# Mutating a nanobody against the ribonuclease VapC

The starting design is a nanobody (VHH) that sits side-on against the ribonuclease VapC from an Omnitrophica bacterium, relying largely on its framework and CDR2.

Target sequence: MIVLDTHVLIWLALIPGNLSKTASARISEESLAISAIAFLEIGHLLRKGRLKISATLTEFVNSLIETYEIEVIPLTPEIVEISIALLPEVNADPADRIIAASAIYLNAPLVTKDKNLRKAKIVSTVW

Starting nanobody: DVQLVESGGGLVQPGGSLRLSCAASESISSEDVMAWYRQGPGEQRELVAVITGSGKAYYADSVKGRFTISRDNAKNMVYLLMSNLRPEDTAVYYCNRGGRDPWGQGTQVTVSS

A model of the two together, with the target as the first chain:
């Protein structure tokens, strides 16, 4: 099992050429998971015009989940507690911490290009 | 507020072992996240290990397989057993309740030949 960050999920859907060879290979070989917080991030990108698609948020997300058989990881108290321990002053915005904490909780690698997440030594990352 | 006192640091040779201890002034219930952090010279404080209230432990990749976090709730103690120590493990080590103020003084670990 591998966990995808939000941008990796978007690239898988829309611009697979942005994925590294290592990330692409792992995505094709492993079962996939995504944090539910990624849906909030996608919604914000759509509202800000940073992501443009011809579908609704619901249509886009549900299609990806079905197509890639993605397991959606809920925001649980245990995941929140792990995310708080990551020290917010060091490791970027709250959504990134929730995504990293979800990967830690599952004992699964996180597929991410994000430099701050790759520096969070308690999470195993793939890029 | 809970006071946390770290101890057990010292000077060790590479490949050596140390056991760090953290004494809490009040009960650390099974609901609290407890963690070890470290700060090397000129570096930011970083998370090393986490133990949840359910007793699940998680580790930074650089220490995985070498360090073991544990807790004894009856004694209000958290431990970090460190083995196969490397010069890169040199730091002040802090115990904390998931990154919350206040922090203790920490305990210095120095790995040098």
């Amino acid at each position: 099992m591998i966990v995808l960050d939000t941008h990796v999920l978007i690239w898988l859907a829309l611009i697979p050429g942005n994925l590294s060879k290592t990330a692409s290979a792992r995505i094709s070989e492993e079962s996939l998971a995504i944090s539910a917080i990624a849906f909030l991030e996608i919604g914000h990108l759509l509202r800000k015009g940073r992501l443009k698609i011809s579908a609704t948020l619901t249509e886009f997300v549900n299609s990806l989940i079905e197509t890639y058989e993605i397991e959606v990881i809920p925001l649980t108290p245990e995941i929140v507690e792990i995310s708080i321990a990551l020290l917010p002053e060091v490791n970027a915005d709250p959504a990134d911490r929730i995504i990293a904490a979800s990967a830690i909780y599952l004992n699964a690698p996180l597929v991410t290009k994000d430099k701050n997440l790759r520096k969070a030594k308690i999470v195993s990352t793939v890029w | 507020d809970v006071q946390l006192v770290e101890s057990g640091g010292g000077l060790v040779q590479p490949g050596g072992s140390l056991r760090l201890s953290c004494a809490a002034s009040e009960s650390i219930s099974s609901e609290d996240v407890m963690a070890w952090y470290r700060q090397g010279p000129g570096e930011q404080r970083e998370l090393v290990a986490v133990i949840t209230g359910s007793g699940k432990a998680y580790y930074a990749d650089s220490v995985k397989g070498r360090f073991t976090i544990s807790r004894d709730n009856a004694k209000n103690m958290v431990y970090l057993l460190m083995s196969n120590l490397r010069p890169e493990d040199t730091a002040v080590y802090y115990c904390n309740r998931g990154g919350r103020d206040p922090w203790g003084q920490g305990t210095q670990v120095t790995v040098s030949s």

Numbering runs sequentially along each chain, without an antibody scheme. All structures and outcomes here come from computation, and none has been measured experimentally.

The nanobody's framework residues Tyr37, Arg45 and Trp103 gather around the target's Leu87, and Tyr37 also hydrogen-bonds to the backbone of target Ala85. Binder Leu47 lies against target Ala85, Leu86 and Ile122, while binder Glu46, Ala60 and Asp61 engage target Lys121, with Glu46 forming a salt bridge. CDR1 and CDR2 reach the neighbouring helices.

Each candidate is made from the best design so far, called the reference, and compared with it. A mutation is carried forward only if it improves on the reference.

## 1. Y58K

The binder's Tyr58, in CDR2, rests against the target's Ile82, Ile104 and Tyr105. With lysine in its place, the candidate is expected to be a much weaker binder, and it has no reliable pose. A flexible, charged chain is probably a poor substitute for a flat ring on this hydrophobic patch.

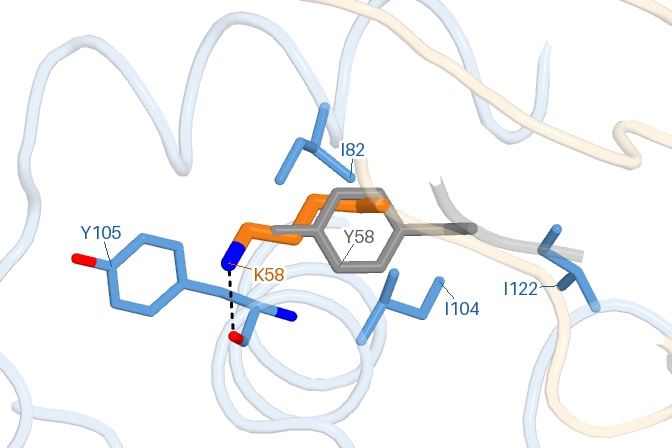
Y58K near Ile82, Ile104, Tyr105 and Ile122, with the old side chain in gray, the new one in orange and target residues in blue. Here and below, any dashes link polar atoms that lie close in one sampled model; the description keeps to bonds found in a majority of the models.

## 2. K56T

Lys56, also in the binder's CDR2, only grazes the target's Tyr105. Threonine here makes the nanobody less likely to bind, by the model. Its placement becomes uncertain, which so light a contact does not readily explain.

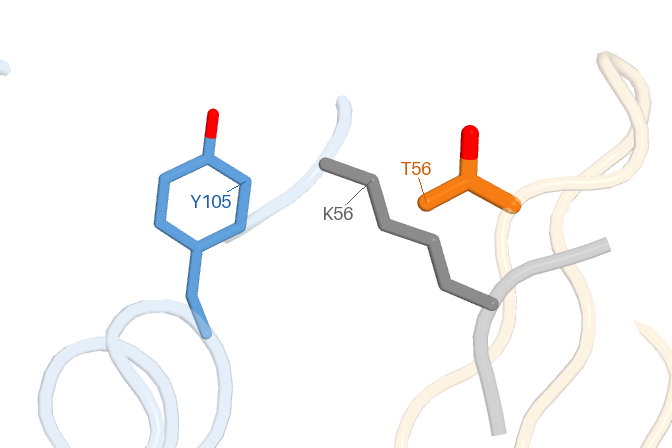
K56T beside the target's Tyr105.

## 3. V50T

This mutation swaps a methyl for a hydroxyl on the binder's Val50, a CDR2 residue lying against target Ile122. A far weaker binder is expected, and the model cannot settle on a pose. Since the shape hardly changes, the likely cost is putting a polar group into a nonpolar contact.

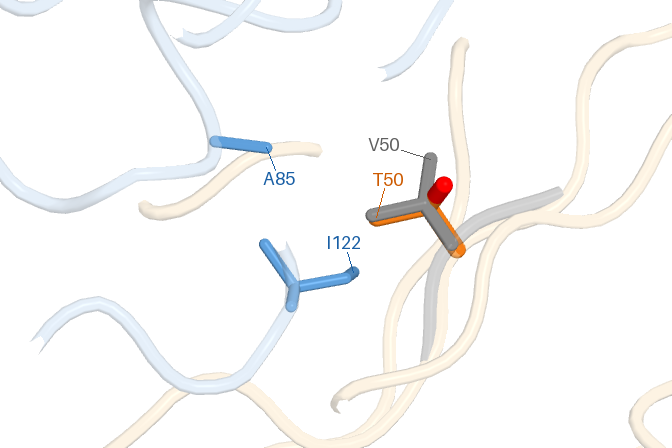
V50T laid onto the earlier design's pose, with target Ala85 and Ile122.

## 4. G98F

Gly98, in the binder's CDR3, brushes the target's Ile84 and Ala85. By the model, adding a phenylalanine ring makes binding much less likely. No dependable pose emerges. The ring may not fit, or the loop may need a backbone shape that glycine adopts most easily.

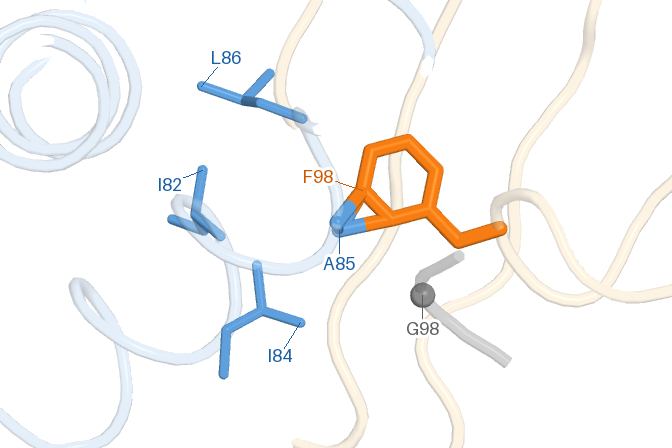
G98F with target Ile82, Ile84, Ala85 and Leu86.

## 5. V33I

The binder's Val33, in CDR1, sits against target Glu81, and isoleucine extends it by one carbon. The candidate is expected to be a weaker binder.

Ile33 still touches Glu81, and binder Lys64 gains a hydrogen bond to target Asn107. However, target Lys121 loses both its packing with binder Ala60 and its backbone hydrogen bond with binder Asp61. The extra bulk may shift the nanobody enough to loosen that edge of the interface.

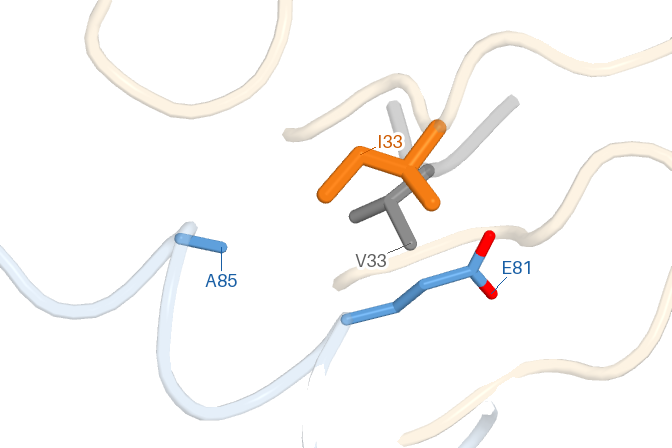
V33I next to target Glu81 and Ala85.

## 6. Y59I

Tyr59, in the binder's CDR2, makes only glancing contact with target Ile122. The isoleucine version is less likely to bind, according to the model. Ile59 touches Ile122 just as lightly, so the contacts leave the drop unexplained.

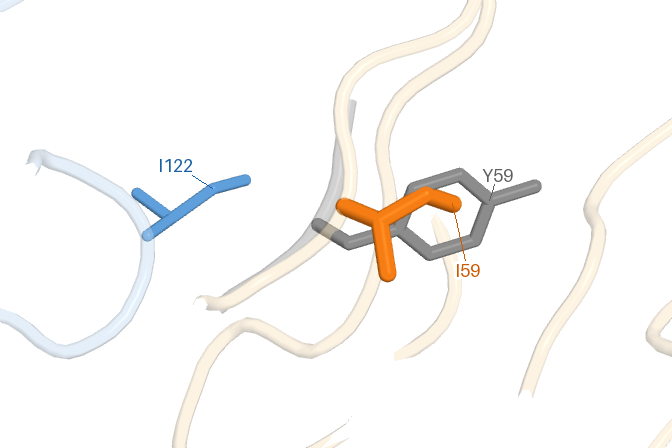
Y59I near the target's Ile122.

## 7. V50I

Here the binder's Val50, which meets target Ile122, becomes isoleucine. The candidate is expected to bind about as well as the reference, so valine stays.

Ile50 keeps Ile122 and also reaches target Ala85. Elsewhere, binder Tyr58 gains a hydrogen bond to target Glu78, but binder Glu46 comes close to the similarly charged target Glu89. These changes may cancel out. Compared with threonine, the result suggests that staying nonpolar matters more than a small change in size.

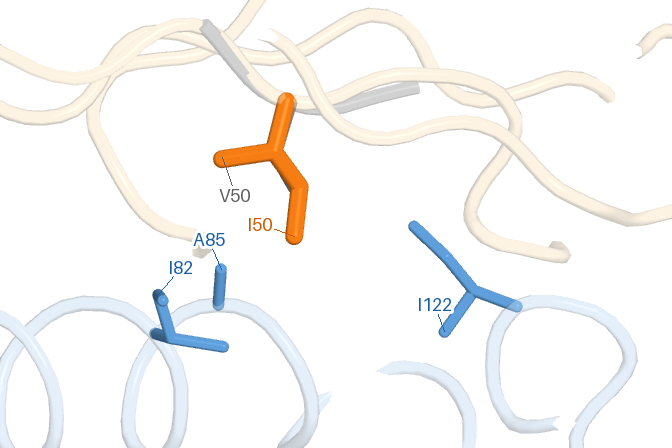
V50I among target Ile82, Ala85 and Ile122.

## 8. G98L

Leucine replaces the binder's Gly98, at the fringe of target Ile84 and Ala85. The model rates this candidate far less likely to bind and cannot place it with confidence. An aliphatic chain does no better than a ring, so the trouble is probably not specific to aromatics.

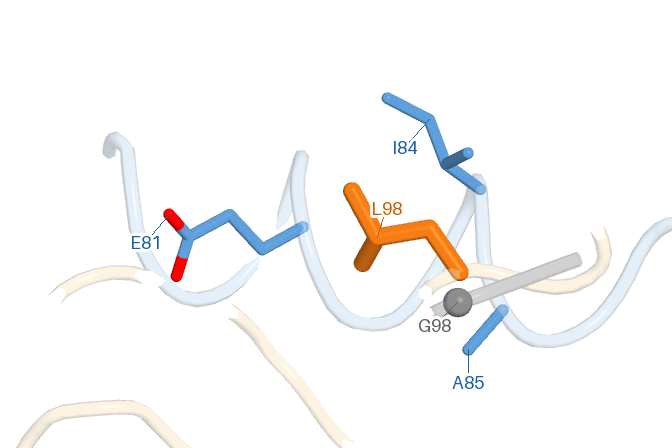
G98L with target Glu81, Ile84 and Ala85.

## 9. V50Y

This candidate puts tyrosine in place of the binder's Val50, against target Ile122. It is expected to be a much weaker binder, with no trustworthy pose. A space that accepts isoleucine may well be too tight for a large ring with a polar tip.

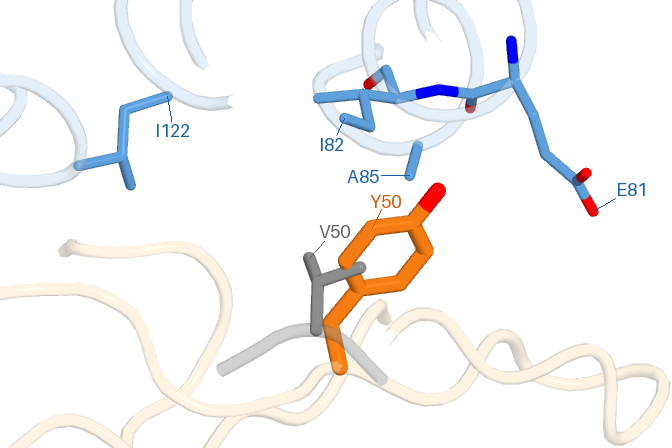
V50Y surrounded by target Glu81, Ile82, Ala85 and Ile122.

## 10. G98D

The binder's Gly98, just within reach of target Ile84 and Ala85, becomes the short, acidic aspartate. Binding is much less likely, by the model, and the pose is unresolved. A charge is ill suited to these nonpolar neighbours, but hydrophobic replacements also fare badly, which points to the loss of glycine itself.

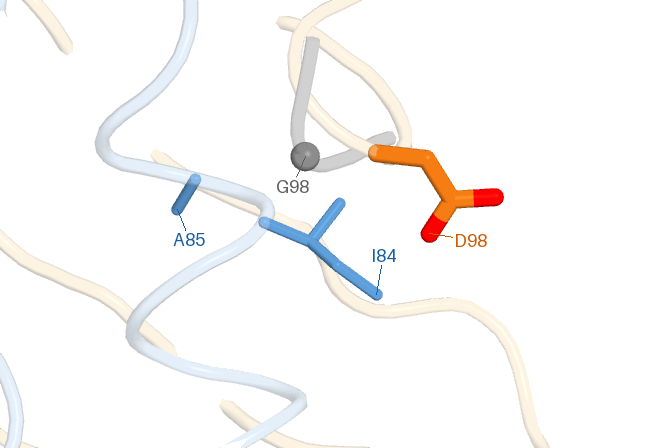
G98D beside target Ile84 and Ala85.

## 11. Y58W

Tryptophan offers a larger aromatic surface than the binder's Tyr58, which covers target Ile82, Ile104 and Tyr105. The expected result is a far weaker binder. With no firm pose, the reason is a guess, but this and the lysine result suggest that the patch needs tyrosine's particular size and shape, and perhaps its hydroxyl.

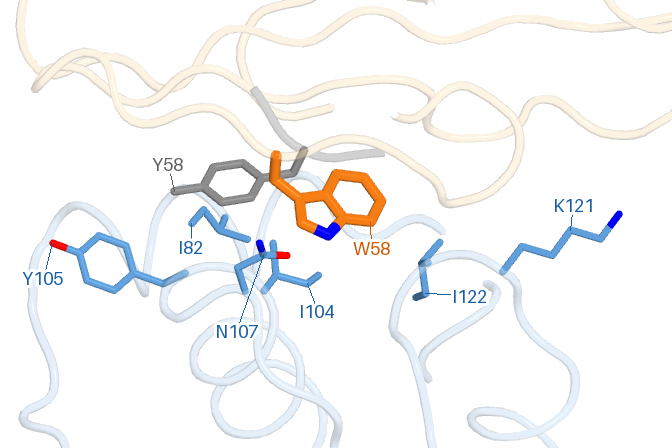
Y58W with target Ile82, Ile104, Tyr105, Asn107, Lys121 and Ile122.

## 12. G98I

Isoleucine brings a branched side chain to the binder's Gly98, which skims target Ile84 and Ala85. By the model, the candidate is less likely to bind, though the drop is smaller than with phenylalanine, leucine or aspartate. Its pose is again uncertain. All these replacements fit the idea that CDR3 needs glycine's small size or backbone freedom.

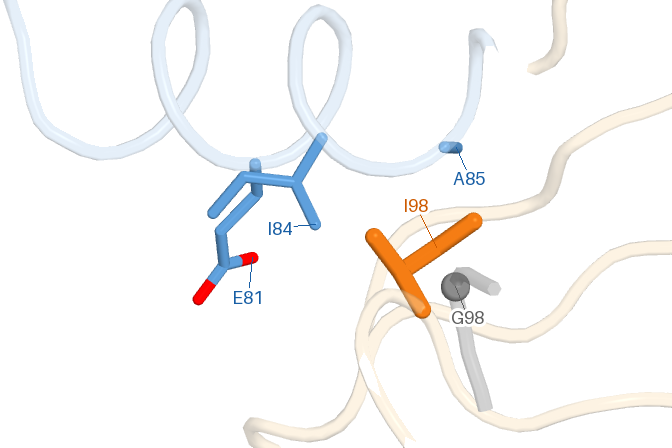
G98I laid onto the earlier design's pose, with target Glu81, Ile84 and Ala85.

## 13. V33K

The mutation gives the binder's Val33 position a positive charge beside its acidic partner, target Glu81. The nanobody is expected to be a much weaker binder. The model finds no convincing pose, so there is no evidence of a salt bridge. Valine's compact fit probably matters more than an opposite charge.

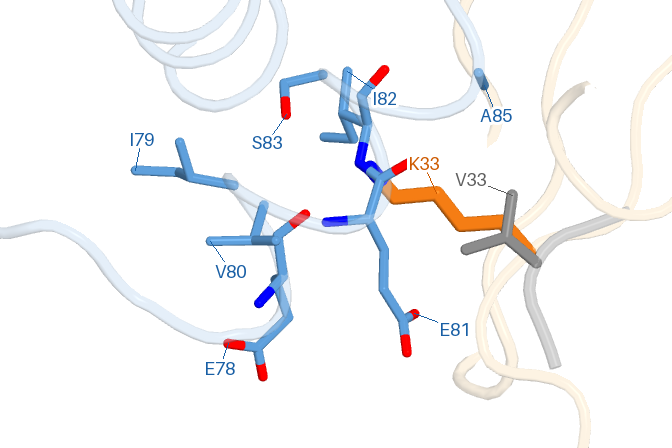
V33K laid onto the earlier design's pose, with the target stretch around Glu78, Glu81, Ile82 and Ala85.

## 14. V33N

Asparagine is closer in size to the binder's Val33 and could in principle hydrogen-bond to its neighbour, target Glu81. The model makes this candidate far less likely to bind and leaves its placement in doubt. Taken with isoleucine and lysine, this suggests that the position needs to be both small and nonpolar.

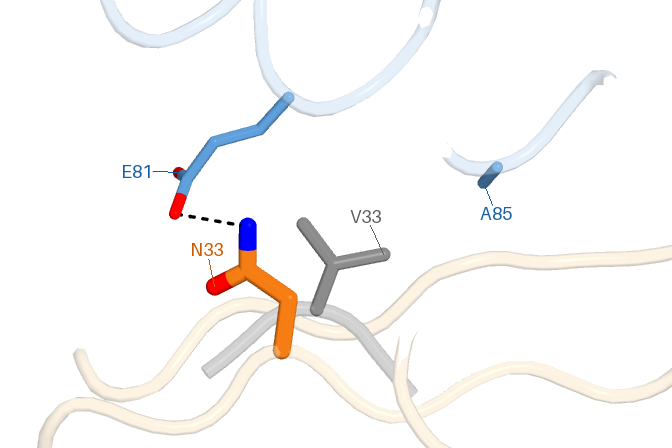
V33N next to target Glu81 and Ala85.

## 15. Y59P

Proline replaces the binder's Tyr59, whose contact with target Ile122 is marginal. This candidate is expected to be a stronger binder, and it becomes the reference.

Pro59 has no consistent target contact, but the interface rearranges. Binder Val50 now meets target Ala85, binder Thr52 lies against target Glu81, and the backbone of binder Gly53 hydrogen-bonds to that glutamate. In exchange, binder Glu46 stops packing against target Lys121, and binder Leu47 leaves target Ala85 and Ile122. Because isoleucine here does not help, removing tyrosine is unlikely to be the explanation. Proline's restricted backbone more plausibly reseats CDR2 against the target helix.

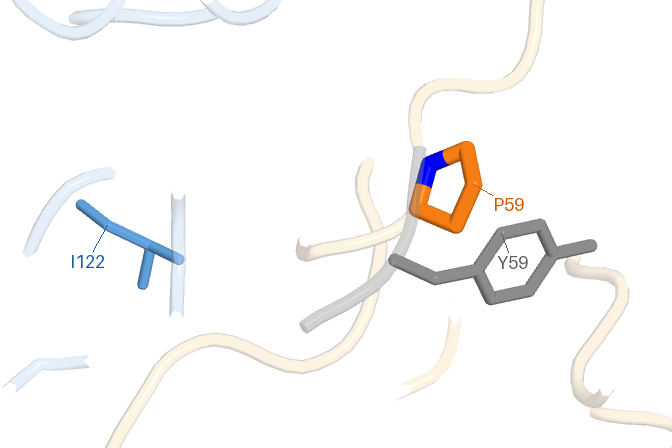
Y59P near the target's Ile122.

## 16. G53S

In the reference, which now carries Y59P, the binder's Gly53 in CDR2 hydrogen-bonds to target Glu81 through its backbone. With serine there, the nanobody is more likely to bind, by the model, and the mutation is kept.

Ser53 preserves the backbone bond and adds a side-chain hydrogen bond to Glu81. A short hydroxyl donor suits a carboxylate, and probably reinforces the existing contact without crowding it.

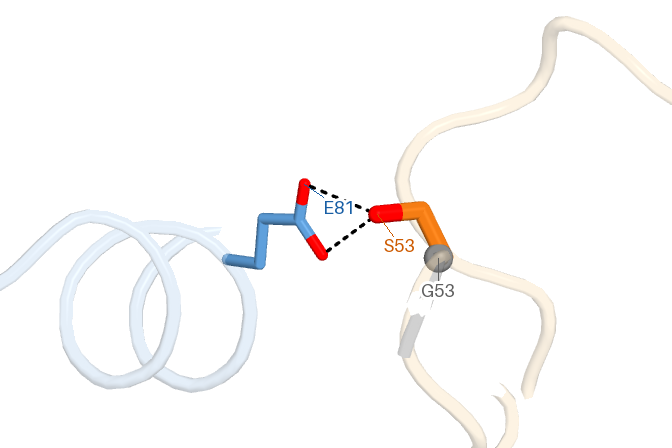
G53S beside the target's Glu81.

## The final design

The best design combines Y59P and G53S. It is expected to be a much stronger binder than the starting nanobody, and its interface is predicted with confidence.

Final nanobody: DVQLVESGGGLVQPGGSLRLSCAASESISSEDVMAWYRQGPGEQRELVAVITSSGKAYPADSVKGRFTISRDNAKNMVYLLMSNLRPEDTAVYYCNRGGRDPWGQGTQVTVSS

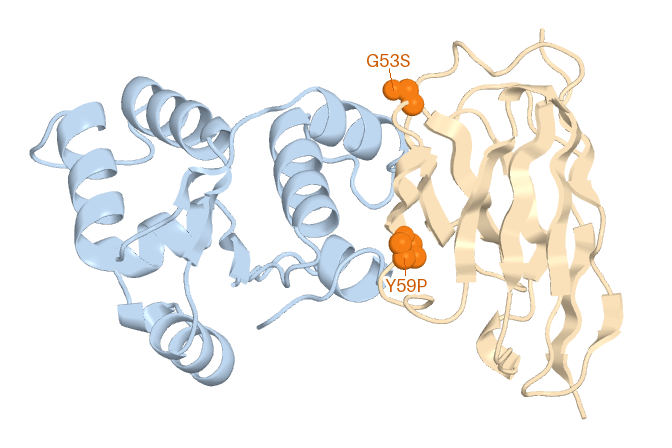
The whole final complex, with the target in pale blue, the binder in pale orange and the side chains that differ from the start as orange spheres.

## What this target wants from a binder

The predictions favor small hydrogen-bond donors facing the target's acidic helix. In the final model, binder Thr52, Ser54 and Tyr58 bond to target Glu78, and binder Ser53 bonds to target Glu81. Binder Asp32 sits near Glu81 as well, a possible repulsion that no candidate tests.

The nonpolar contacts favor a close fit. That means tyrosine at binder position 58 over target Ile82, Ile104 and Tyr105, valine at 33 against target Glu81 and Ile84, and valine or isoleucine at 50 by target Ala85. Proline at binder position 59 appears to help indirectly, through the backbone.

The framework supports the rest, although these positions are never mutated. Binder Tyr37, Arg45 and Trp103 surround target Leu87, binder Asp61 and Ser62 pair backbone to backbone with the target's Lys121–Ile122 loop, and binder Lys64 bonds to target Asn107.

The predictions argue against polar or bulky residues at binder positions 33 and 50, lysine or tryptophan at 58, threonine at 56, isoleucine at 59, and every tested replacement of Gly98.